# Binder edits against the methyltransferase RlmB

The target is 23S rRNA (guanosine-2'-O-)-methyltransferase RlmB from Pseudomonadota.

Target sequence: MSENIYGIHAVKSFLDRTPERIIEVFVLKGREDKRLQPLLNELHSLGVSVQFLNRQTLDNKANGEVHQGVIARVQLAKELNENDLDVILANKQNPFLLVLDGVTDPHNLGACLRTADAAGVDAVIVPKDKSAQLTSIARKVACGAAEVVPLIRVTNLARTLRDIQQNHNIWVVGTAGEATETIYQTKLTGALALVMGAEGDGMRRLTRECCDQLISIPMAGSVSSLNVSVATGVCLFEIVRQRLG

Starting minibinder sequence: SEEEELAHARAERWINFALAQIADEGKPMTRTQMIELLKLLTAGAREARQFVDLRERFRQVIRRLLAKIAASDGEDTDDVRAAIQAAEDMIGEL

Modelled complex:
Amino acid sequence: MSENIYGIHAVKSFLDRTPERIIEVFVLKGREDKRLQPLLNELHSLGVSVQFLNRQTLDNKANGEVHQGVIARVQLAKELNENDLDVILANKQNPFLLVLDGVTDPHNLGACLRTADAAGVDAVIVPKDKSAQLTSIARKVACGAAEVVPLIRVTNLARTLRDIQQNHNIWVVGTAGEATETIYQTKLTGALALVMGAEGDGMRRLTRECCDQLISIPMAGSVSSLNVSVATGVCLFEIVRQRLG
Amino acid sequence: SEEEELAHARAERWINFALAQIADEGKPMTRTQMIELLKLLTAGAREARQFVDLRERFRQVIRRLLAKIAASDGEDTDDVRAAIQAAEDMIGEL
């Protein structure tokens, strides 16, 4: 199965991280773009198939996406499941996991993946139902992170959370506005899974019940919640701050 | 029952988590973190007091945390004093 990725930055990130998955690259014919030439040189050095196309053909392949004169057709990564999570955890002494419950917008999924990569998250776990798919939109927003951060799709999120608690000794911390302890008052340096829920409704009741602990982000103004990708960034990077000392 | 087994497991995870935090010499807790952990342990002990096999373990981990708080530098606000008192009361009730 294959998918298109668009633009110089996205193709470069893919080339740097998983070049073996590139099937072919389409490049705008006759373009003298300074940013494009280093990419072309790299593609040639790796022996990647390059086809030069006119603007109309490239625009048609992009289907409205901004391509900056380059599109790559790539082999899709294998979908990961609960068994793959167990393999990942077996190799980690101090796991750092992100769990997304109810995140249905691919822009938010992509942003969370990008942030998870930047924070050194070992895997992102989502339920198979009521979750954003890893579409071309999500991959574009993720800026290459979708190719390197394991995204684990599970059939039963509550069961997975109980399993990582019982079998991997991972502390499960959920975010909730009503929590009395703030993230800044809590030590978060051990084996940890951070659970983020949908905007407004938060995480599902069963997911919430699986959490060992609930924490909040303190709000000084009139709003009671943040965009989920922003909240994820705030929480992940406070955890990173603590883990670095 | 399944609900009781889950509640027992949760209480035991809290005890083990707290012991690990207390023992962590590489990244020791701040006084604020210790006070928050004390509040959580006290609440956990109250919710889990039906589990007779866990009572002495709760008592011991709370005592260790109180000793660590007493040895630390910091001001005792009204909130801190209330948290310490609630923990001491919980030890007596167990």

All structures here are model-generated, and the binding effects are predicted from them rather than measured.

## The binder's two contact helices and their connecting loop

In the starting design, our first reference, binder Arg10 hydrogen-bonds to the backbone of target Glu209 and Cys211, and binder Gln33 rests against target Lys187. How is the predicted thermodynamic favourability of binding affected by Arg10Glu/Gln33His?

It drops steeply, and the mutant has no reliable bound arrangement. Glutamate cannot donate hydrogen bonds to backbone carbonyls as arginine can, a plausible cause, although His33 may contribute.

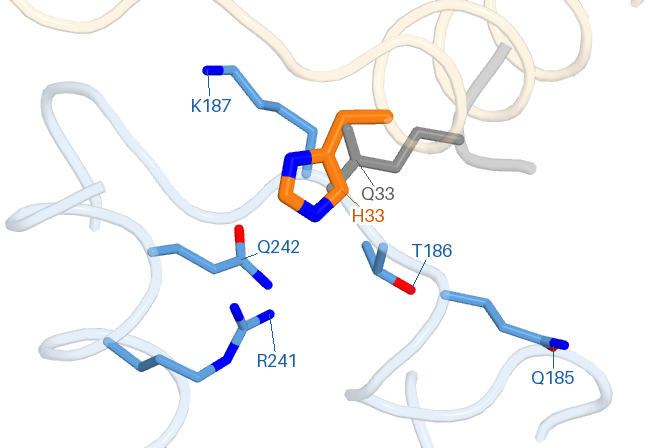
Gln33His near target Gln185, Thr186 and Lys187, with the old side chain gray, the new one orange and target residues blue. Dashes in these pictures mark polar contacts in a single prediction; the discussion ignores those that don't recur across predictions.

Binder Arg13 lies against target Gln165 and forms a salt bridge with target Asp212, while binder Glu36 touches target Gln185 near Glu181. Hypothetically, would Arg13Ala/Glu36Pro make binding worse or better?

Much worse, by prediction, with no dependable placement on the target. Alanine cannot keep the salt bridge and proline may distort helix 2, so either edit could be responsible.

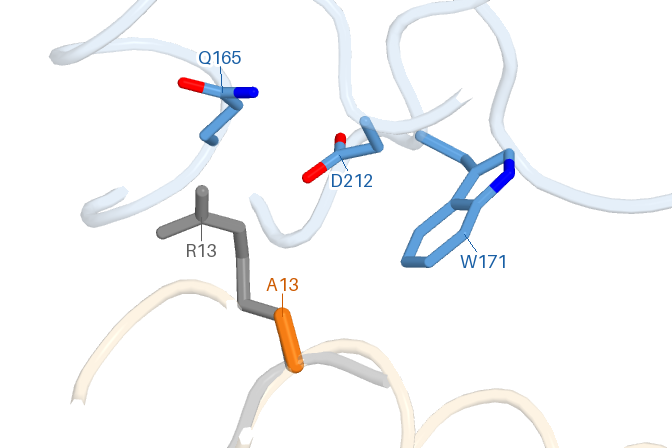
Arg13Ala overlaid on the reference pose, with target Gln165, Trp171 and Asp212.

Binder Phe17 meets target Trp171. In the binder's loop, Lys27 touches target Thr189 and Arg243 and makes backbone hydrogen bonds involving target Lys187 and Arg243. Does Phe17Leu/Lys27Tyr strengthen the binder's modelled hold?

No, predicted binding gets far weaker, and the new contacts are uncertain. Losing a ring beside the tryptophan, or a flexible positive side chain in the loop, could explain it.

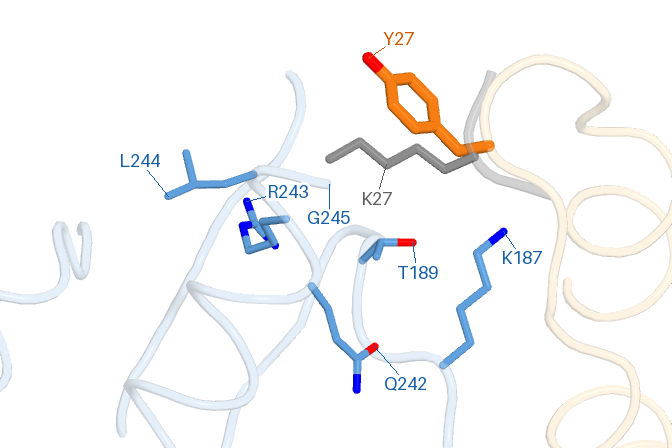
Lys27Tyr overlaid on the reference pose, with target Lys187, Thr189 and Arg243.

On helix 2, binder Glu36 contacts target Gln185 and sits near the likewise negative target Glu181. How does Glu36Gln affect the computed favourability of binding?

It goes up, and this mutant becomes the reference. Gln36 keeps the Gln185 contact with a similar shape but no charge, which probably relieves repulsion from Glu181. Elsewhere, binder Leu40 gains contact with target Trp171, and binder Trp14 loses contact with target Gln213.

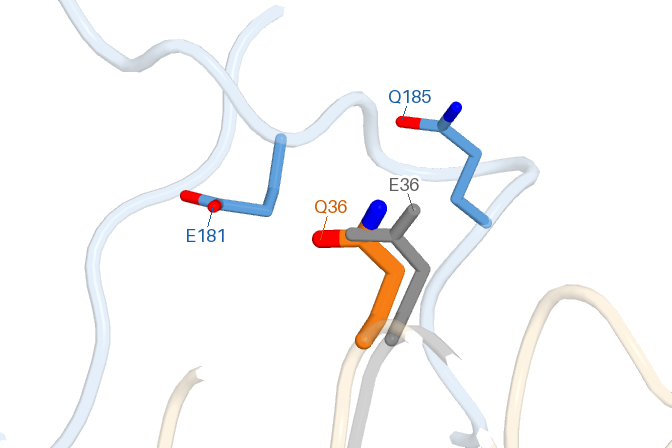
Glu36Gln beside target Glu181 and Gln185.

## Around target Trp171 and Asp212

From helix 1, binder Arg13 reaches target Gln165 and pairs with target Asp212. Would Arg13Lys be expected to make binding worse or better?

Far worse: the prediction no longer settles on a bound position. Since lysine is also positive, charge alone seems insufficient. The site probably needs arginine's longer reach or its flat guanidinium group, which donates hydrogen bonds in several directions.

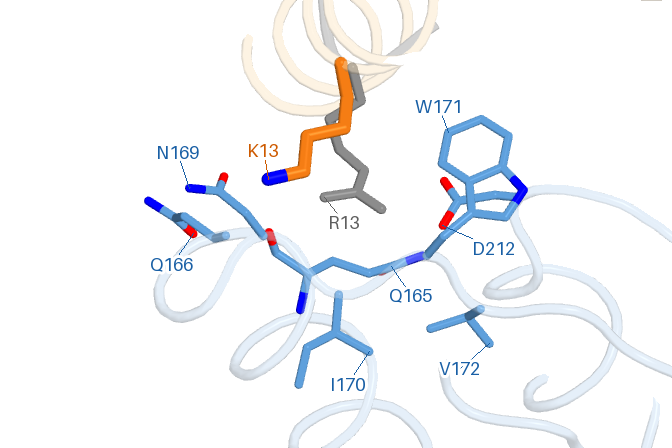
Arg13Lys overlaid on the reference pose, with target Gln165, Ile170, Trp171 and Asp212.

Binder Trp14 sits against target Trp171, and binder Gln33 against target Lys187. Does Trp14Phe/Gln33Tyr strengthen the predicted grip on the target?

No, it weakens greatly in the model, leaving no trustworthy contacts to inspect. A bulky tyrosine might fit poorly beside the Lys187 loop, but its effect cannot be separated from that of the smaller ring at position 14.

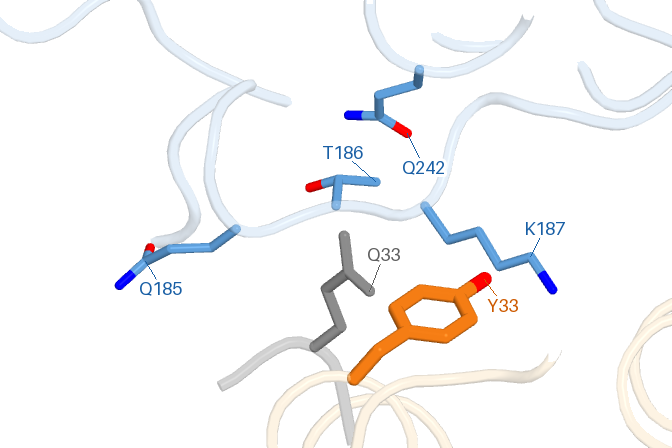
Gln33Tyr near target Gln185, Thr186 and Lys187.

Binder Phe17 and Leu40, on different helices, both touch target Trp171. How is the predicted favourability of binding affected by Phe17His/Leu40Arg?

It rises sharply, and both edits join the reference. His17 keeps a ring against Trp171, while Arg40 only grazes target Glu181. Binder Gln21 shifts its hydrogen bond to the backbone of target Lys187, and binder Gln33 gains contact with target Thr186. A positive charge near Glu181 may help, but these modest changes do not fully explain the gain, and neither edit can be credited alone.

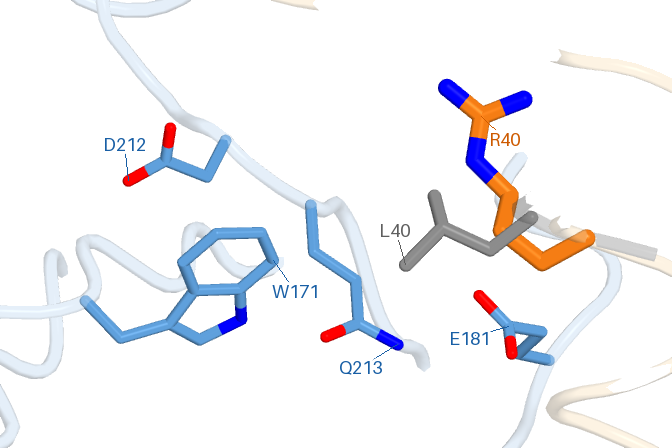
Leu40Arg among target Trp171, Glu181, Asp212 and Gln213.

Besides its salt bridge to target Asp212, binder Arg13 now touches target Gln165 and Trp171 and hydrogen-bonds to the target backbone at Gln165 and Ile170. Binder Gln36 lies against target Glu181 and Gln185. Hypothetically, would Arg13Gln/Gln36Lys make this binder worse or better?

Much worse, according to the model, which cannot place it reliably. Lysine might suit the nearby Glu181, but any benefit is probably outweighed by losing Arg13's network.

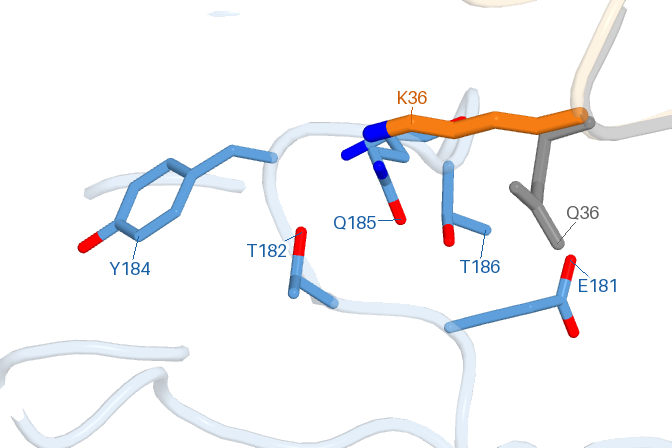
Gln36Lys overlaid on the reference pose, with target Glu181 and Gln185.

Binder Arg10 bonds to the target backbone at Glu209 and Cys211, and one helical turn away Arg13 links target Gln165, Ile170, Trp171 and Asp212. Does Arg10Met/Arg13Gln strengthen the computed hold?

No, predicted binding is far weaker, with no convincing bound structure. Methionine cannot donate a side-chain hydrogen bond and glutamine cannot form a salt bridge, so both attachments are likely compromised.

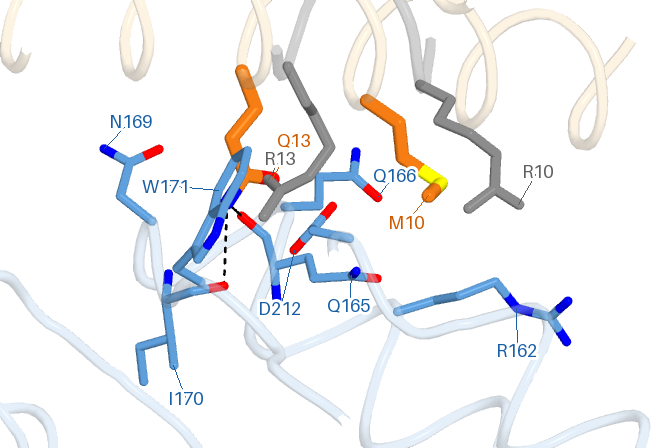
Arg10Met/Arg13Gln with target Arg162, Gln165, Trp171 and Asp212.

## Along binder helix 1

Binder Gln21 leans on target Lys187 and hydrogen-bonds to its backbone. How does Gln21His affect the predicted favourability of binding?

It is essentially unaffected, so the reference keeps Gln21. His21 still touches Lys187 but lacks the hydrogen bond. That lysine also loses its salt bridge with binder Asp24 and gains a hydrogen bond to the backbone of binder Pro28. These exchanges may roughly cancel.

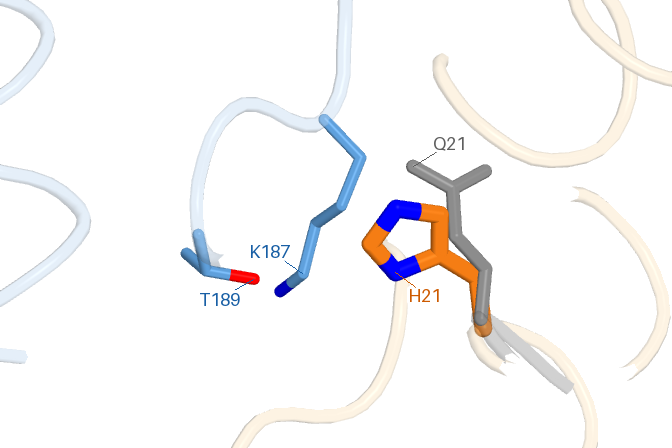
Gln21His beside target Lys187 and Thr189.

Binder Arg10 engages the backbone of target Glu209 and Cys211, while binder Arg13 holds its network around target Asp212. Would Arg10Trp/Arg13Lys make modelled binding worse or better?

Far worse, and the predicted placement is unreliable. Lys13 alone is enough for such a loss in an earlier reference, so this mutant says little about Trp10 except that it offers no rescue.

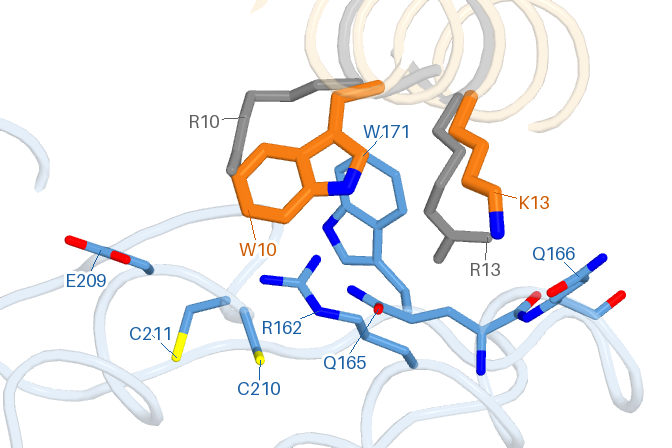
Arg10Trp/Arg13Lys overlaid on the reference pose, with target Gln165, Glu209 and Cys211.

Binder His17 rests against Trp171, on a target strand. Does His17Leu strengthen how the binder is expected to hold on?

No, computed binding gets much weaker. Leu17 still touches Trp171, so the contacts alone do not explain the loss. A flat aromatic ring may interact with the tryptophan in a way that a branched aliphatic group cannot, or histidine's polarity may matter.

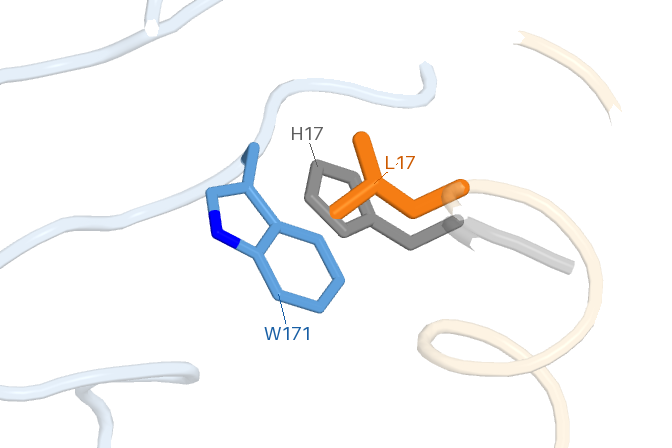
His17Leu beside target Trp171.

## Binder contacts from target Trp171 to the Lys187 loop

Binder His17 contacts target Trp171, and binder Gln36 contacts target Glu181 and Gln185. How is the computed favourability of binding affected by His17Val/Gln36His?

It falls a long way, and no bound arrangement is credible. Valine is short, has no ring and is poorly suited to helices, making it a likely cause, though His36 may share the responsibility.

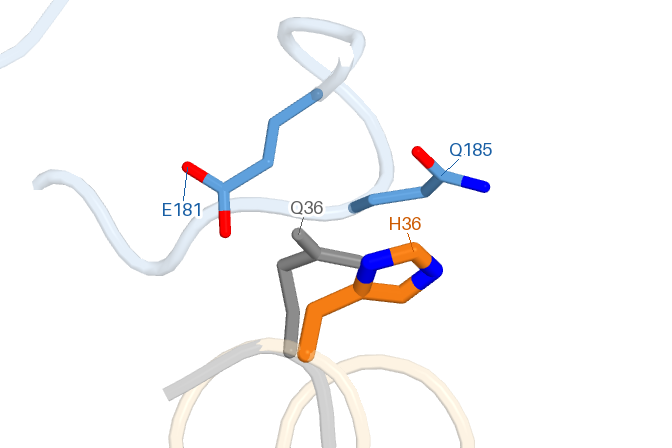
Gln36His near target Glu181 and Gln185.

Binder Lys27 touches target Thr189 and Arg243, with hydrogen bonds to target Lys187 and the Arg243 backbone. Binder Gln33 lies against target Thr186 and Lys187. Hypothetically, would Lys27Arg/Gln33Ala make binding worse or better?

Worse, the model predicts. Arg27 preserves the hydrogen bonds and the Thr189 contact but no longer nestles against Arg243, while Ala33 scarcely reaches target Gln185, Thr186 and Lys187. Looser packing at either position could account for the decline.

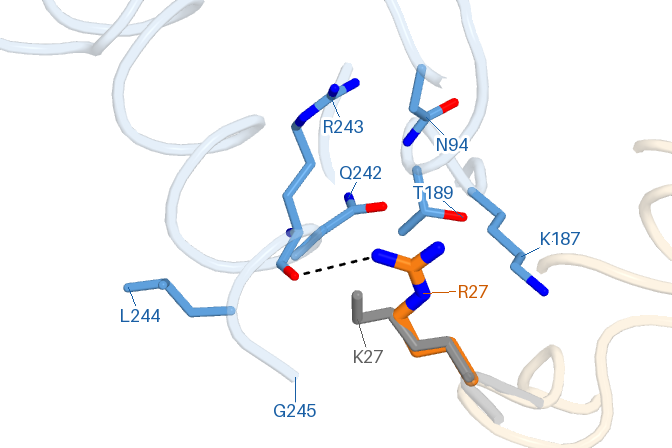
Lys27Arg among target Lys187, Thr189 and Arg243.

The reference still has His17 against target Trp171 and Gln36 against target Glu181 and Gln185. Does His17Met/Gln36His strengthen the predicted hold?

No, modelled binding gets weaker. Met17 keeps contact with Trp171, and His36 touches and hydrogen-bonds to Gln185 but loses Glu181. The drop is smaller than with His17Val/Gln36His, suggesting that long, flexible methionine substitutes for the ring better than valine does.

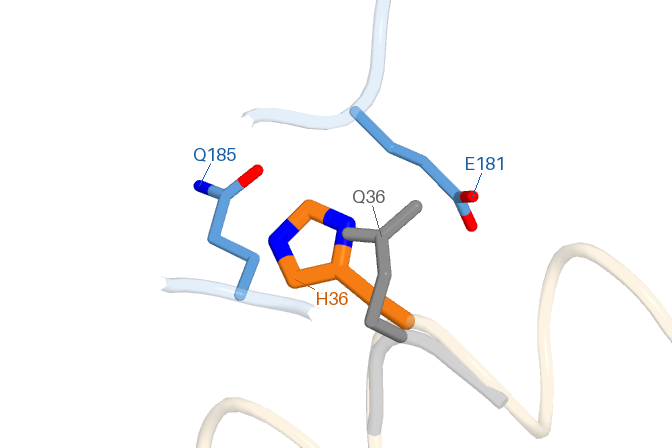
Gln36His with target Glu181 and Gln185.

## Target Arg162, Gln165 and the neighbouring strands

Binder Leu6 only brushes target Arg162. Binder Trp14 contacts target Trp171 and Gln213 and hydrogen-bonds to the backbone of target Asp212. How does Leu6Phe/Trp14Leu affect the predicted favourability of binding?

It goes up, and both edits are carried into the reference. Phe6 lies against Arg162, while Leu14 keeps only the Trp171 contact. An aromatic ring beside arginine could provide a cation–π interaction that outweighs the lost contacts, or leucine may simply fit well. Neither edit is tested alone.

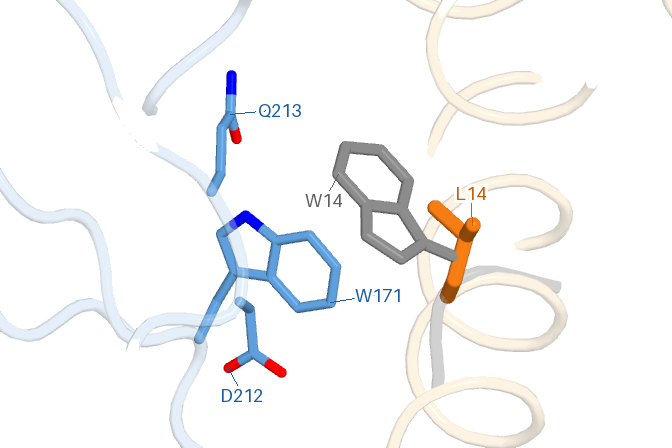
Trp14Leu beside target Trp171, Asp212 and Gln213.

Binder Arg13 touches target Gln165 and pairs with target Asp212. Binder Arg40 now forms a salt bridge with target Glu181 and rests on target Gln213. Would Arg13Tyr/Arg40His be expected to make binding worse or better?

Much worse, with no secure position in the predicted complex. Tyrosine is neutral and histidine mostly so, which probably removes both salt bridges.

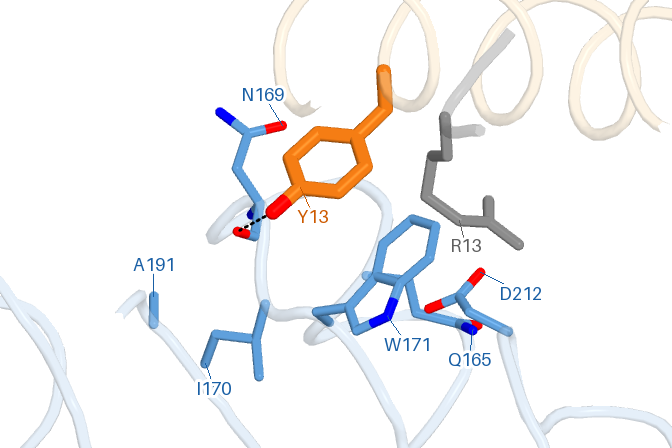
Arg13Tyr among target Gln165, Trp171 and Asp212.

## The whole interface

The best design carries Leu6Phe/Trp14Leu/Phe17His/Glu36Gln/Leu40Arg. Its interface is modelled with confidence, and it is predicted to bind far better than the start.

Final sequence: SEEEEFAHARAERLINHALAQIADEGKPMTRTQMIQLLKRLTAGAREARQFVDLRERFRQVIRRLLAKIAASDGEDTDDVRAAIQAAEDMIGEL

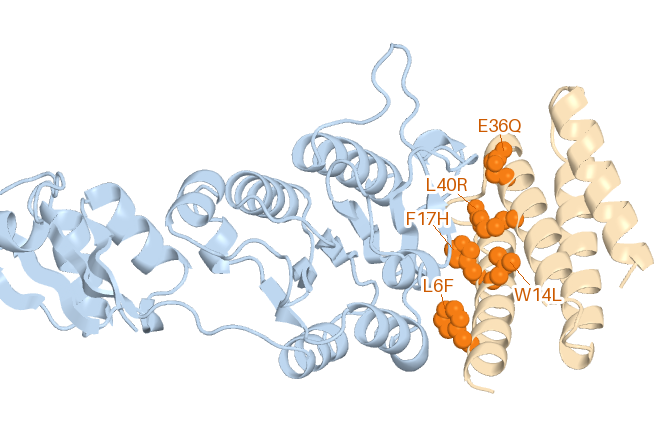
The final complex, with the target pale blue, the binder pale orange and side chains that differ from the start as orange spheres.

On binder helix 1, the predictions favour arginine at position 13, facing target Asp212, and histidine at 17, against target Trp171. Single edits support both choices. They also favour arginine at 10 for the target backbone at Glu209 and Cys211, and phenylalanine at 6 against target Arg162 together with leucine at 14 against Trp171, although this evidence comes from paired edits.

On binder helix 2, they favour neutral glutamine at 36 and, less certainly, positive arginine at 40, both near target Glu181. Around target Lys187, the best design keeps the binder's polar Gln21, Asp24, Lys27 and Gln33, with histidine tolerated at 21.

The predictions argue against replacing binder Arg13, even with lysine, against aliphatic side chains at 17, and against a negative charge at 36. Every mutant that alters binder position 10, 27 or 33 also fares worse, though always alongside another edit.